A minibinder against mycothiol acetyltransferase

The starting design is a 78-residue minibinder that meets an actinomycete mycothiol acetyltransferase with three helices and two loops. In this document, structures and effects on binding alike are computed rather than measured.

Target sequence: MATATVRPATDDDVDAIMGIQDRTWRTAYAGLLPEEAFASLTSDAARSHWTDAVHAGDGFHLLVALEGDEIVGFAAAARYAGAGDLSIAEVSALLVEPRWGRRGHGGRLLATAATALRAAGEQTGRVWVPEADAASRGFYARAGWEPDGAVRTLDTGTGTIREIRMAGTLDLRLVE

Starting binder: MTKEEKKKLIKKAIHAALMYGAPNLKIFFKRLKKKMRKKYGVKTKEFIKLLKEAVEELEKSQGNLDIVVNDKDLEDDD

This is the structural model for those sequences.
């Protein structure tokens, strides 16, 4: 029987992670990114970076979401490198296959990452989200995060993508 | 290669990391350092300086990129 779980990624998950990113980005950014950008997602260089991420170790969390034996999403999060004495973490990736996007996998990924980050002493989470990506903005808003005022513009080679930063507590929900 | 040409390559790499979702920028910069040394002879102190300048220059036109360059993360060979 299929069960929905989240666990740390392993080397055997790298191809699945890359595939999820490729399919998700081709859907989300169709017409906004050049084909070279999409091709880069499945390059040997990308494989090396994900393999290193699996082995990054203490404080960096690379998680996969499973539906039964199928990997359907992933998240990457760690303490924000610029936090200094502040208790801030960053989600550098959180993606779920579009066809699995309404089954709670994103929430389980974020909750699992937040739990691990809180156990390490972090209190605030941050994420960069394309401003035009209403679904992602809504997802983080439902987690209680809000735009914090930071913006950036990424050059895609054929245009630009404006991103906003969203931030909020890693204590996503404690209900009694 | 000139200083500006090296910096342009580093800026392209930064854009790639941000656009293609490099999962861990510390690891990404370590690999970029090794590549720049192997291919162009850029040593660690020069790389750190060029990387910091590249980030600063990109942020003038693109806003806060949230990129932190920690010298200790990159100072592993002399």
């Amino acid at each position: 029987m299929a069960t929905a779980t989240v666990r740390p990624a392993t080397d055997d998950d790298v191809d699945a992670i890359m595939g999820i990113q490729d399919r998700t980005w081709r859907t989300a950014y169709a017409g906004l990114l050049p084909e070279e950008a999409f091709a880069s997602l499945t390059s040997d260089a990308a494989r090396s970076h994900w393999t290193d991420a699996v082995h990054a170790g203490d404080g960096f969390h690379l998680l996969v979401a499973l539906e039964g034996d199928e990997i359907v999403g992933f998240a990457a999060a760690a303490r924000y490198a610029g936090a200094g004495d502040l208790s801030i973490a960053e989600v550098s990736a959180l993606l779920v296959e579009p066809r699995w996007g309404r089954r709670g996998h994103g929430g389980r990924l974020l909750a699992t990452a937040a739990t691990a980050l809180r156990a390490a002493g972090e209190q605030t989470g941050r994420v960069w989200v394309p401003e035009a990506d209403a679904a992602s903005r809504g997802f983080y808003a439902r987690a209680g995060w809000e735009p914090d005022g930071a913006v950036r513009t990424l050059d895609t080679g054929t245009g630009t993508i404006r991103e906003i930063r969203m931030a909020g507590t890693l204590d996503l929900r404690l209900v009694e | 290669m000139t200083k500006e040409e090296k910096k342009k390559l580093i800026k392209k790499a930064i854009h790639a990391a941000l656009m293609y979702g490099a999962p861990n920028l510390k690891i990404f910069f370590k690999r970029l350092k090794k590549k720049m040394r192997k291919k162009y002879g850029v040593k660690t102190k020069e790389f750190i300086k060029l990387l910091k300048e590249a980030v600063e220059e990109l942020e003038k036109s693109q806003g806060n990129l949230d990129i932190v360059v920690n010298d200790k993360d990159l100072e592993d060979d002399d």

The binder's first helix lays L18 and M19 against the target's L154, and the following loop sets P23 among the target's H49, W50 and A53. From the second helix, R31 forms a salt bridge with target D52. Further along, binder Q62 and L65 hydrogen-bond to the target strand carrying R152 and T153, while binder D66 and V68 reach the target loop that begins at Y80.

The first mutant is D66E. The aspartate hydrogen-bonds to the target's Y80 and W128 and pairs with its R165, close to the like charge of its E90. The swap is predicted to be severely damaging, and no reliable pose emerges. Since the charge is unchanged, the extra methylene probably carries the carboxylate past its partners.

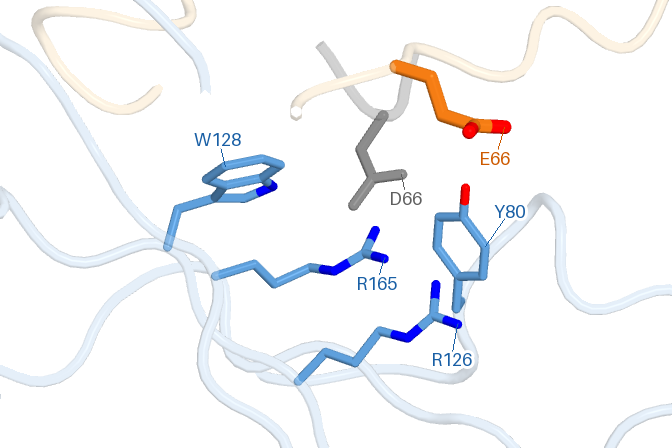
D66E overlaid on the earlier pose near target Y80, W128 and R165, with the old side chain gray, the new one orange and target residues blue. Only one of the repeated predictions is pictured each time, with dashes for its possible hydrogen bonds; the description keeps to bonds found in a majority of the models.

I27M changes a second-helix residue resting on the target's D52 and A56. It is predicted to be tolerated, with no real gain, and isoleucine stays. Methionine keeps the D52 contact and gives up A56, which suggests that the exact shape matters little here.

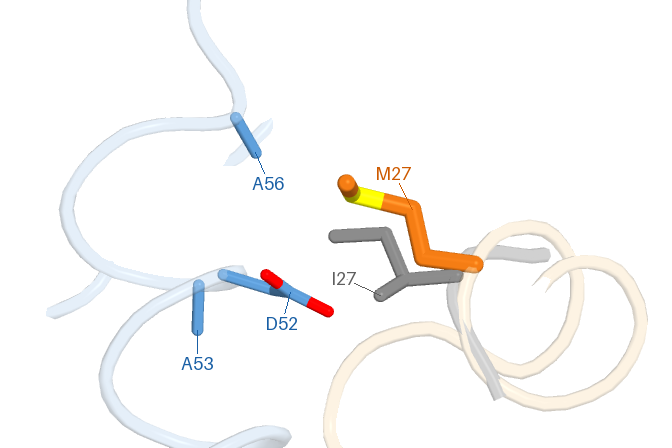
I27M beside target D52, A53 and A56.

M19L replaces a methionine lying against the target's L33, L154 and T156. By the model, this mutant is more likely to bind, and it becomes the best design so far. Leucine retains L154 and T156 but leaves L33. With no new contact to explain the gain, a plausible reason is that a less flexible hydrophobic side chain costs less to fix in place.

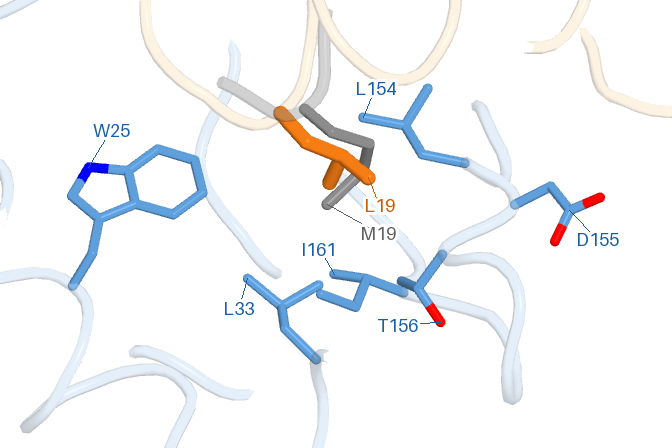
M19L among target L33, L154 and T156.

L19N, G63P and L65Y come together. L19 touches the target's L154 and T156, G63 grazes its V151 and R152, and L65 packs against its R152 with a backbone hydrogen bond. The calculation strongly disfavors the combination and cannot place it with confidence. An amide on a hydrophobic patch, a stiffened loop or the larger ring could each be responsible.

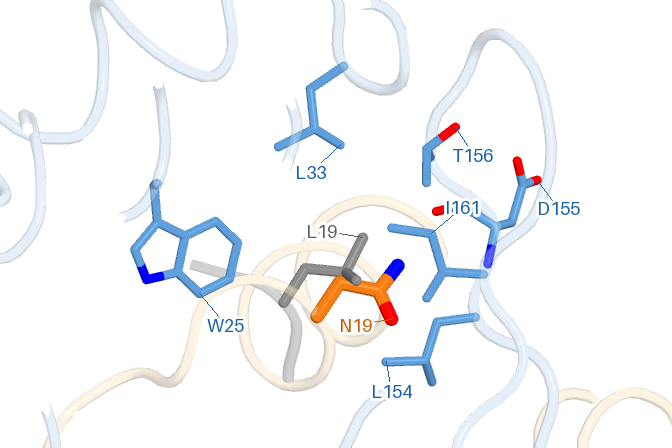
L19N overlaid on the earlier pose, near target L33, L154 and T156.

P23L alters the proline that now sits against the target's W50 and hydrogen-bonds through its backbone to the target's S92. The mutant is less likely to bind, by the model, and is dropped. Leucine reaches target A53 and A76, but both proline contacts go, and binder L19 comes off target L154. In this setting the new packing apparently does not repay those losses.

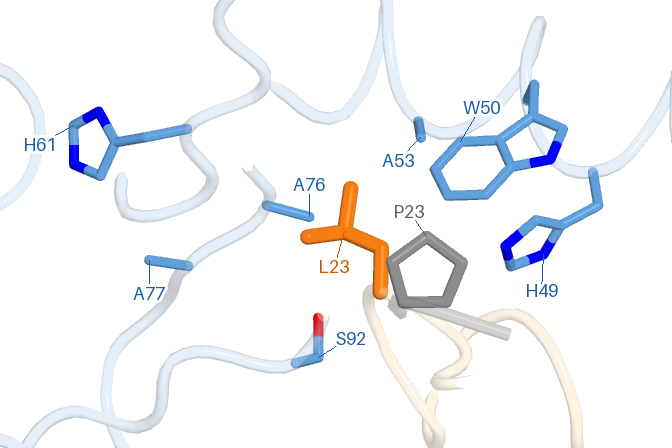
P23L with target W50, A53, A76 and S92.

V68L enlarges a loop residue touching the target's A81 and G82. The calculation is indifferent, so valine remains. Leucine meets the same partners, and although binder P23 and I27 pick up target H49, the added carbon seems to find nothing useful to fill.

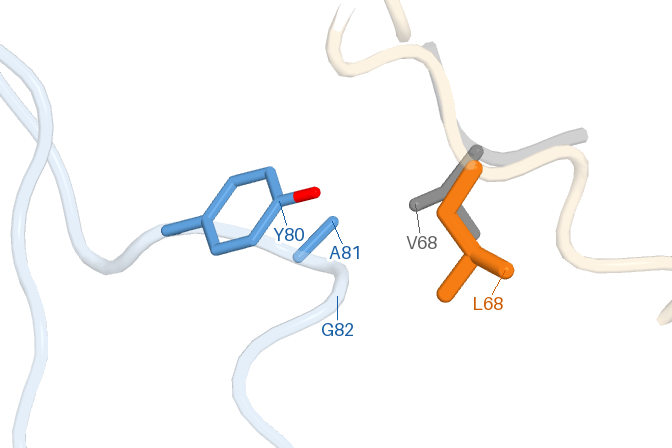
V68L next to target Y80, A81 and G82.

Next come Y20R, A22V and E59D. The tyrosine lies against the target's W25, A37 and L41, with a backbone hydrogen bond to its Q21; A22 and E59 have no lasting partners. The set is predicted to be advantageous, and all three swaps go forward. R20 keeps the backbone bond and hydrogen-bonds to target H49, V22 packs on that same histidine, and binder Q62 gains a bond to the backbone of target D155. D59 remains out of contact. Engaging H49 may outweigh the lost aromatic packing, but no single swap can be credited.

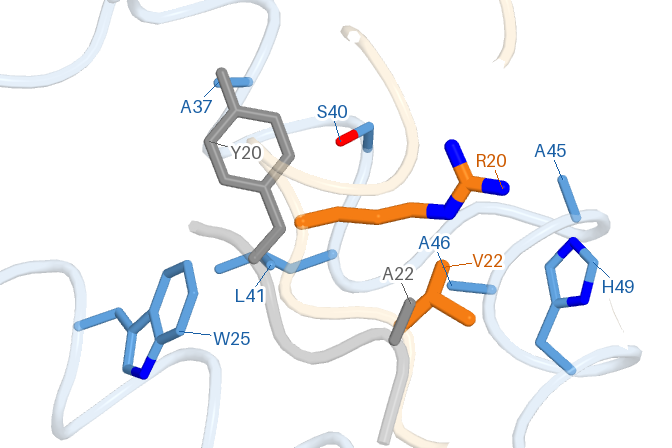
Y20R and A22V with target W25, A37, L41 and H49.

P23L is tried on this new background, where proline touches the target's W50 and A53 and bonds to its S92. The calculation disfavors it. Leucine spreads across target A53, F60, A76 and A77, but the S92 bond goes, and binder R20 and F28 both lose target H49. Seating the leucine seems to disturb its neighbors.

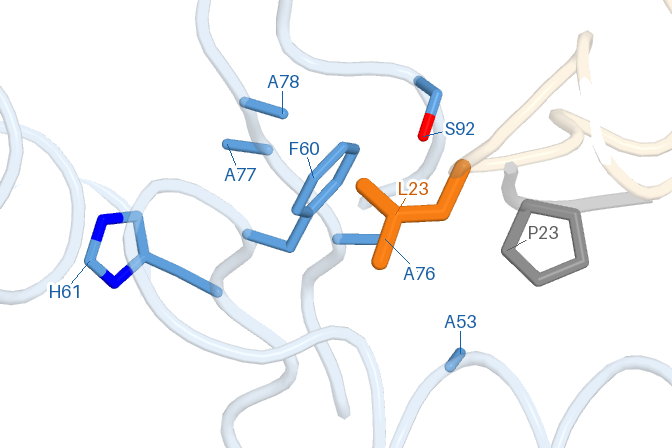
P23L among target A53, F60, A76 and A77.

Another mutant combines H15Q, P23L and K26A. H15 hydrogen-bonds to the backbone of target D155, P23 sits as before, and K26 forms a salt bridge with target D58. The trio is predicted to be tolerated without improvement and is not kept. Q15 preserves the bond and packs on target L154 and D155, L23 takes the same patch around target F60, and A26 has no steady partner. Binder L18 and L19 also gain packing, which may offset the lost salt bridge and the cost of replacing proline.

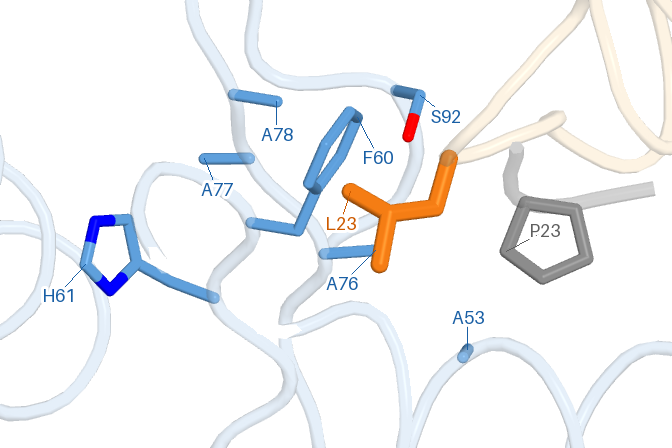
P23L in the triple mutant, with target A53, F60, A76 and A77.

P23I puts a beta-branched residue in place of the proline, still on target W50, A53 and S92. By the model, binding becomes far less likely. Isoleucine touches only target F60 and A76, and binder R20 loses its bond to target H49. Branching so close to the backbone may suit this loop poorly.

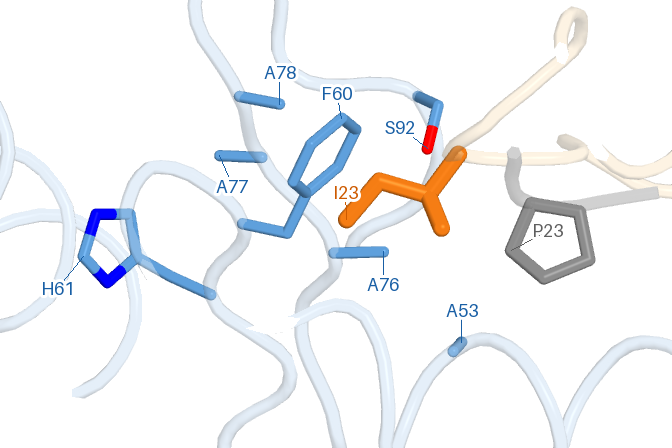
P23I near target A53, F60, A76 and S92.

H15Q and P23L are then joined by K60E. The histidine bonds to target D155, the proline to target S92, and binder K60 has no regular contact. This mutant is strongly disfavored. Q15 now only brushes D155, while L23 keeps the S92 bond but lies toward target W50 and A93. Binder L19 loses target L154, and binder Q62 its bond to D155. E60 makes no steady contact, so any effect of the charge reversal would be indirect, and the blame cannot be assigned.

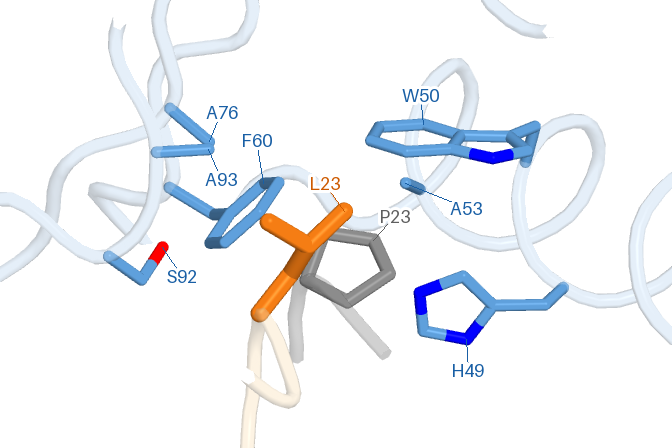
P23L in this combination, with target W50, S92 and A93.

H15Q, N64H and L65F make up the following mutant. H15 has its bond to target D155, N64 grazes target R152, and L65 bonds to R152 through its backbone. The calculation favors the set, which becomes the best design so far. Q15 holds on to D155, H64 packs on target A150 and pairs backbone to backbone with target V151, and F65 covers target R152 and L154. Binder L18 gains R152 and binder L19 gains target W25 and L33, although binder R20 lets go of target H49. The likely benefit is a more continuous grip along the strand.

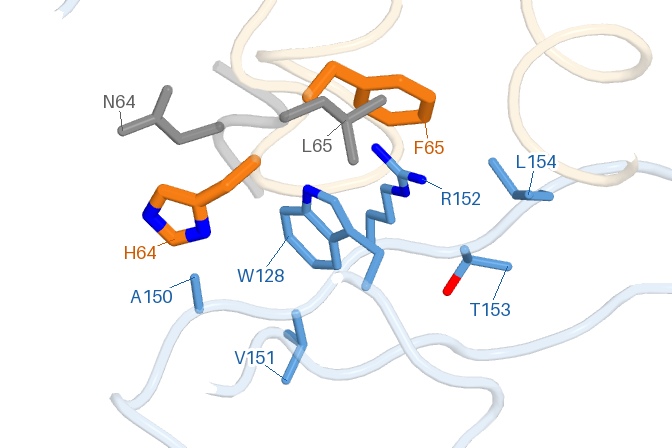
N64H and L65F along target A150, V151, R152 and L154, with the old binder overlaid on the new pose.

F65L undoes just one of those swaps, removing the ring from target R152 and L154. It is predicted to be very damaging. Leucine recovers the backbone bond and still touches R152, but misses L154; binder L18 also loses R152, and binder Q15 loses target D155. So phenylalanine matters in this design, probably because it spans both target side chains and supports the first helix beside them.

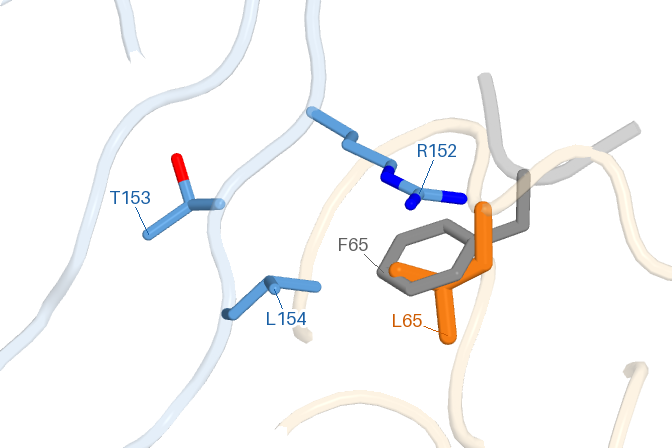
F65L against target R152, T153 and L154.

L19Q changes a leucine now surrounded by the target's W25, L33, L154, T156 and I161. The mutant is much less likely to bind, by the model, and has no dependable pose. A polar amide presumably pays to shed its water in this largely hydrophobic pocket and gets little back.

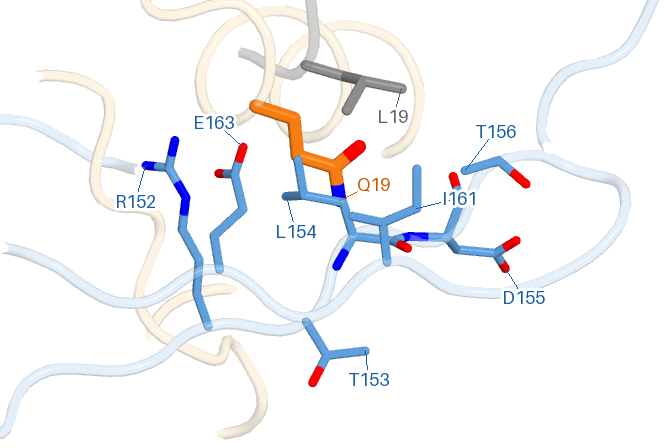
L19Q overlaid on the earlier pose, near target L154, T156 and I161.

F65W enlarges the ring lying on target R152 and L154. The calculation disfavors this heavily. Tryptophan touches the same residues, but binder L18 loses R152 and binder L19 loses target W25 and I161. The indole may be bulky enough to nudge the first helix out of place.

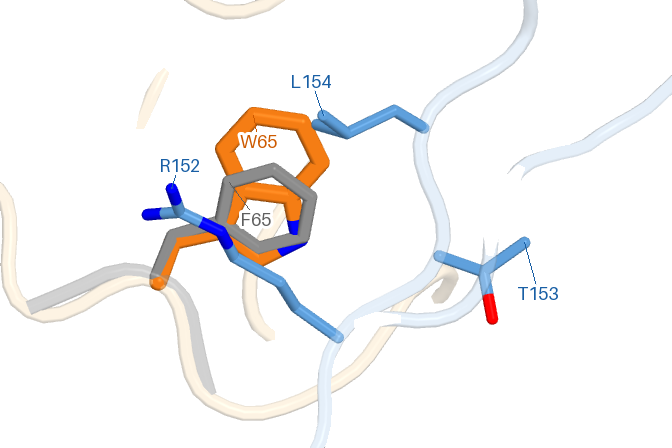
F65W over target R152, T153 and L154.

L19R brings a charge to the leucine's pocket between target W25, L33, L154, T156 and I161. The swap is predicted to be damaging, though less so than glutamine. Arginine keeps L33, L154 and T156 and hydrogen-bonds to the backbone of target D155, but loses W25 and I161. Its long aliphatic stem probably stands in partly for leucine while its tip finds a polar partner.

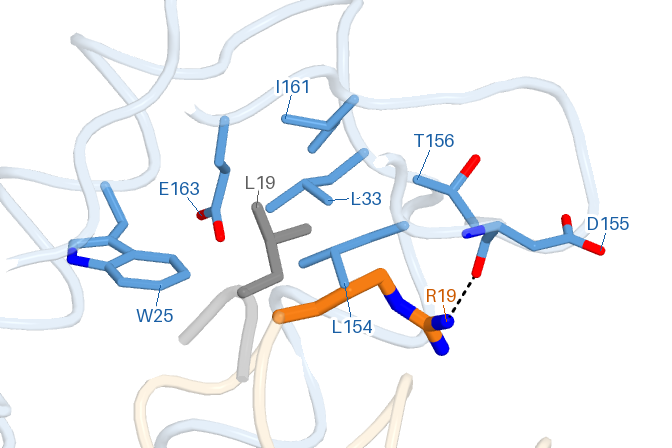
L19R with target W25, L33, L154, D155 and I161.

P23L is now made alone in the design carrying Q15, H64 and F65, where proline touches the target's H49, W50 and A53 and bonds to its S92. Here the calculation favors it, and it is kept. Leucine occupies target A53, F60, A76 and A77, while binder N24 and I27 release target H49 and binder L18 releases target L154. The leucine had these same partners when it was disfavored, so they do not explain the reversal. Perhaps the firmer hold on the strand lets the loop shift, or there is less to lose now that binder R20 no longer bonds to H49.

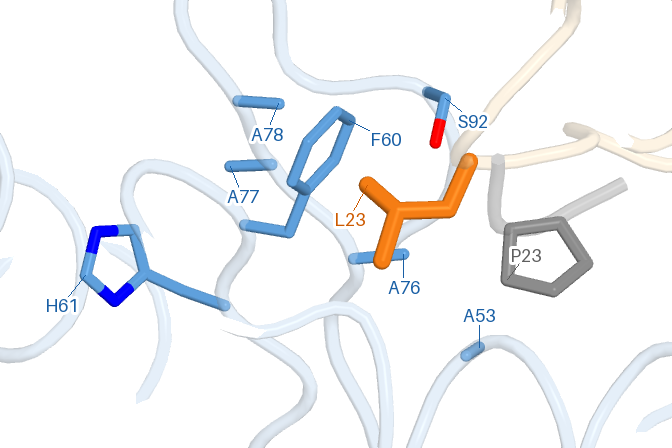
P23L in the design with Q15, H64 and F65, among target A53, F60, A76 and A77.

L23D puts a carboxylate where leucine meets target A53, F60, A76 and A77. By the model this is less likely to bind, and leucine stays. Aspartate hydrogen-bonds to target S92 and still touches F60, but leaves the alanines. That bond probably cannot pay for a charge in such nonpolar surroundings.

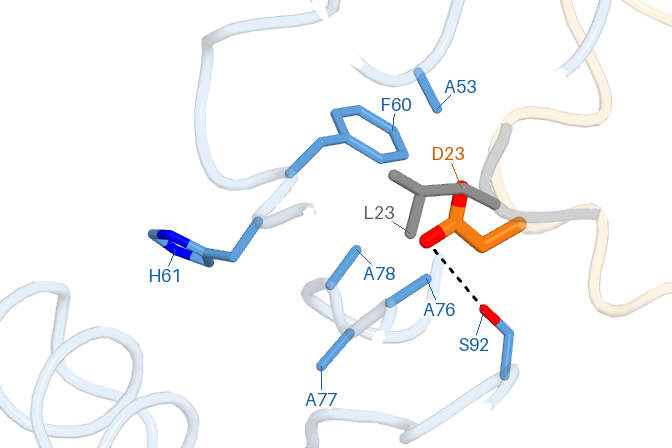
L23D beside target F60, A76, A77 and S92.

The best design overall carries H15Q, M19L, Y20R, A22V, P23L, E59D, N64H and L65F. It is predicted to be far more likely to bind than the start, and its interface is modelled with confidence.

Final binder: MTKEEKKKLIKKAIQAALLRGVLNLKIFFKRLKKKMRKKYGVKTKEFIKLLKEAVEELDKSQGHFDIVVNDKDLEDDD

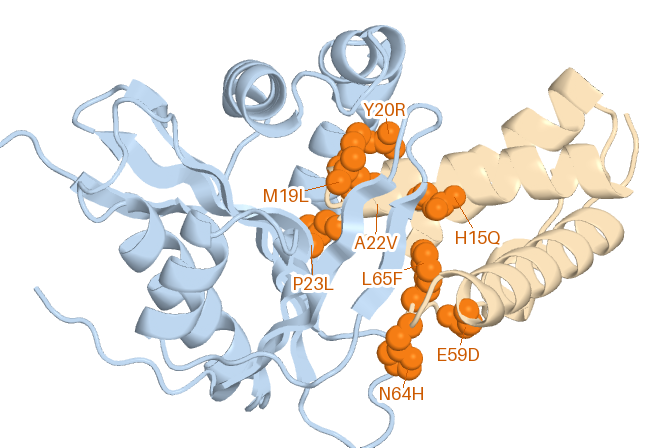
The final complex, with the target pale blue, the binder pale orange and the side chains that differ from the start as orange spheres.

What the predictions favor against this target is closely fitted hydrophobic packing, held in register by polar contacts. Binder position 19 wants leucine in the pocket of target W25, Y29, L33, L154 and I161, and polar or charged residues there are best avoided. Position 65 wants phenylalanine across target R152 and L154, with leucine apparently too small and tryptophan too large. Position 23 favors leucine on target A53, F60, A76 and A77, but only with the other swaps in place; proline does better in earlier backgrounds, and isoleucine and aspartate are each disfavored where tried.

Among the polar contacts, position 66 favors aspartate by target Y80 and R165 over the longer glutamate. The favored design also keeps backbone pairing from binder Q62 and H64 to target T153 and V151, binder Q15 on target D155, binder R20 and V22 by target Q21 and H49, and binder R31 on target D52, though their individual contributions are not isolated. Positions 27 and 68 accept the similar hydrophobic residues tried, with no predicted gain.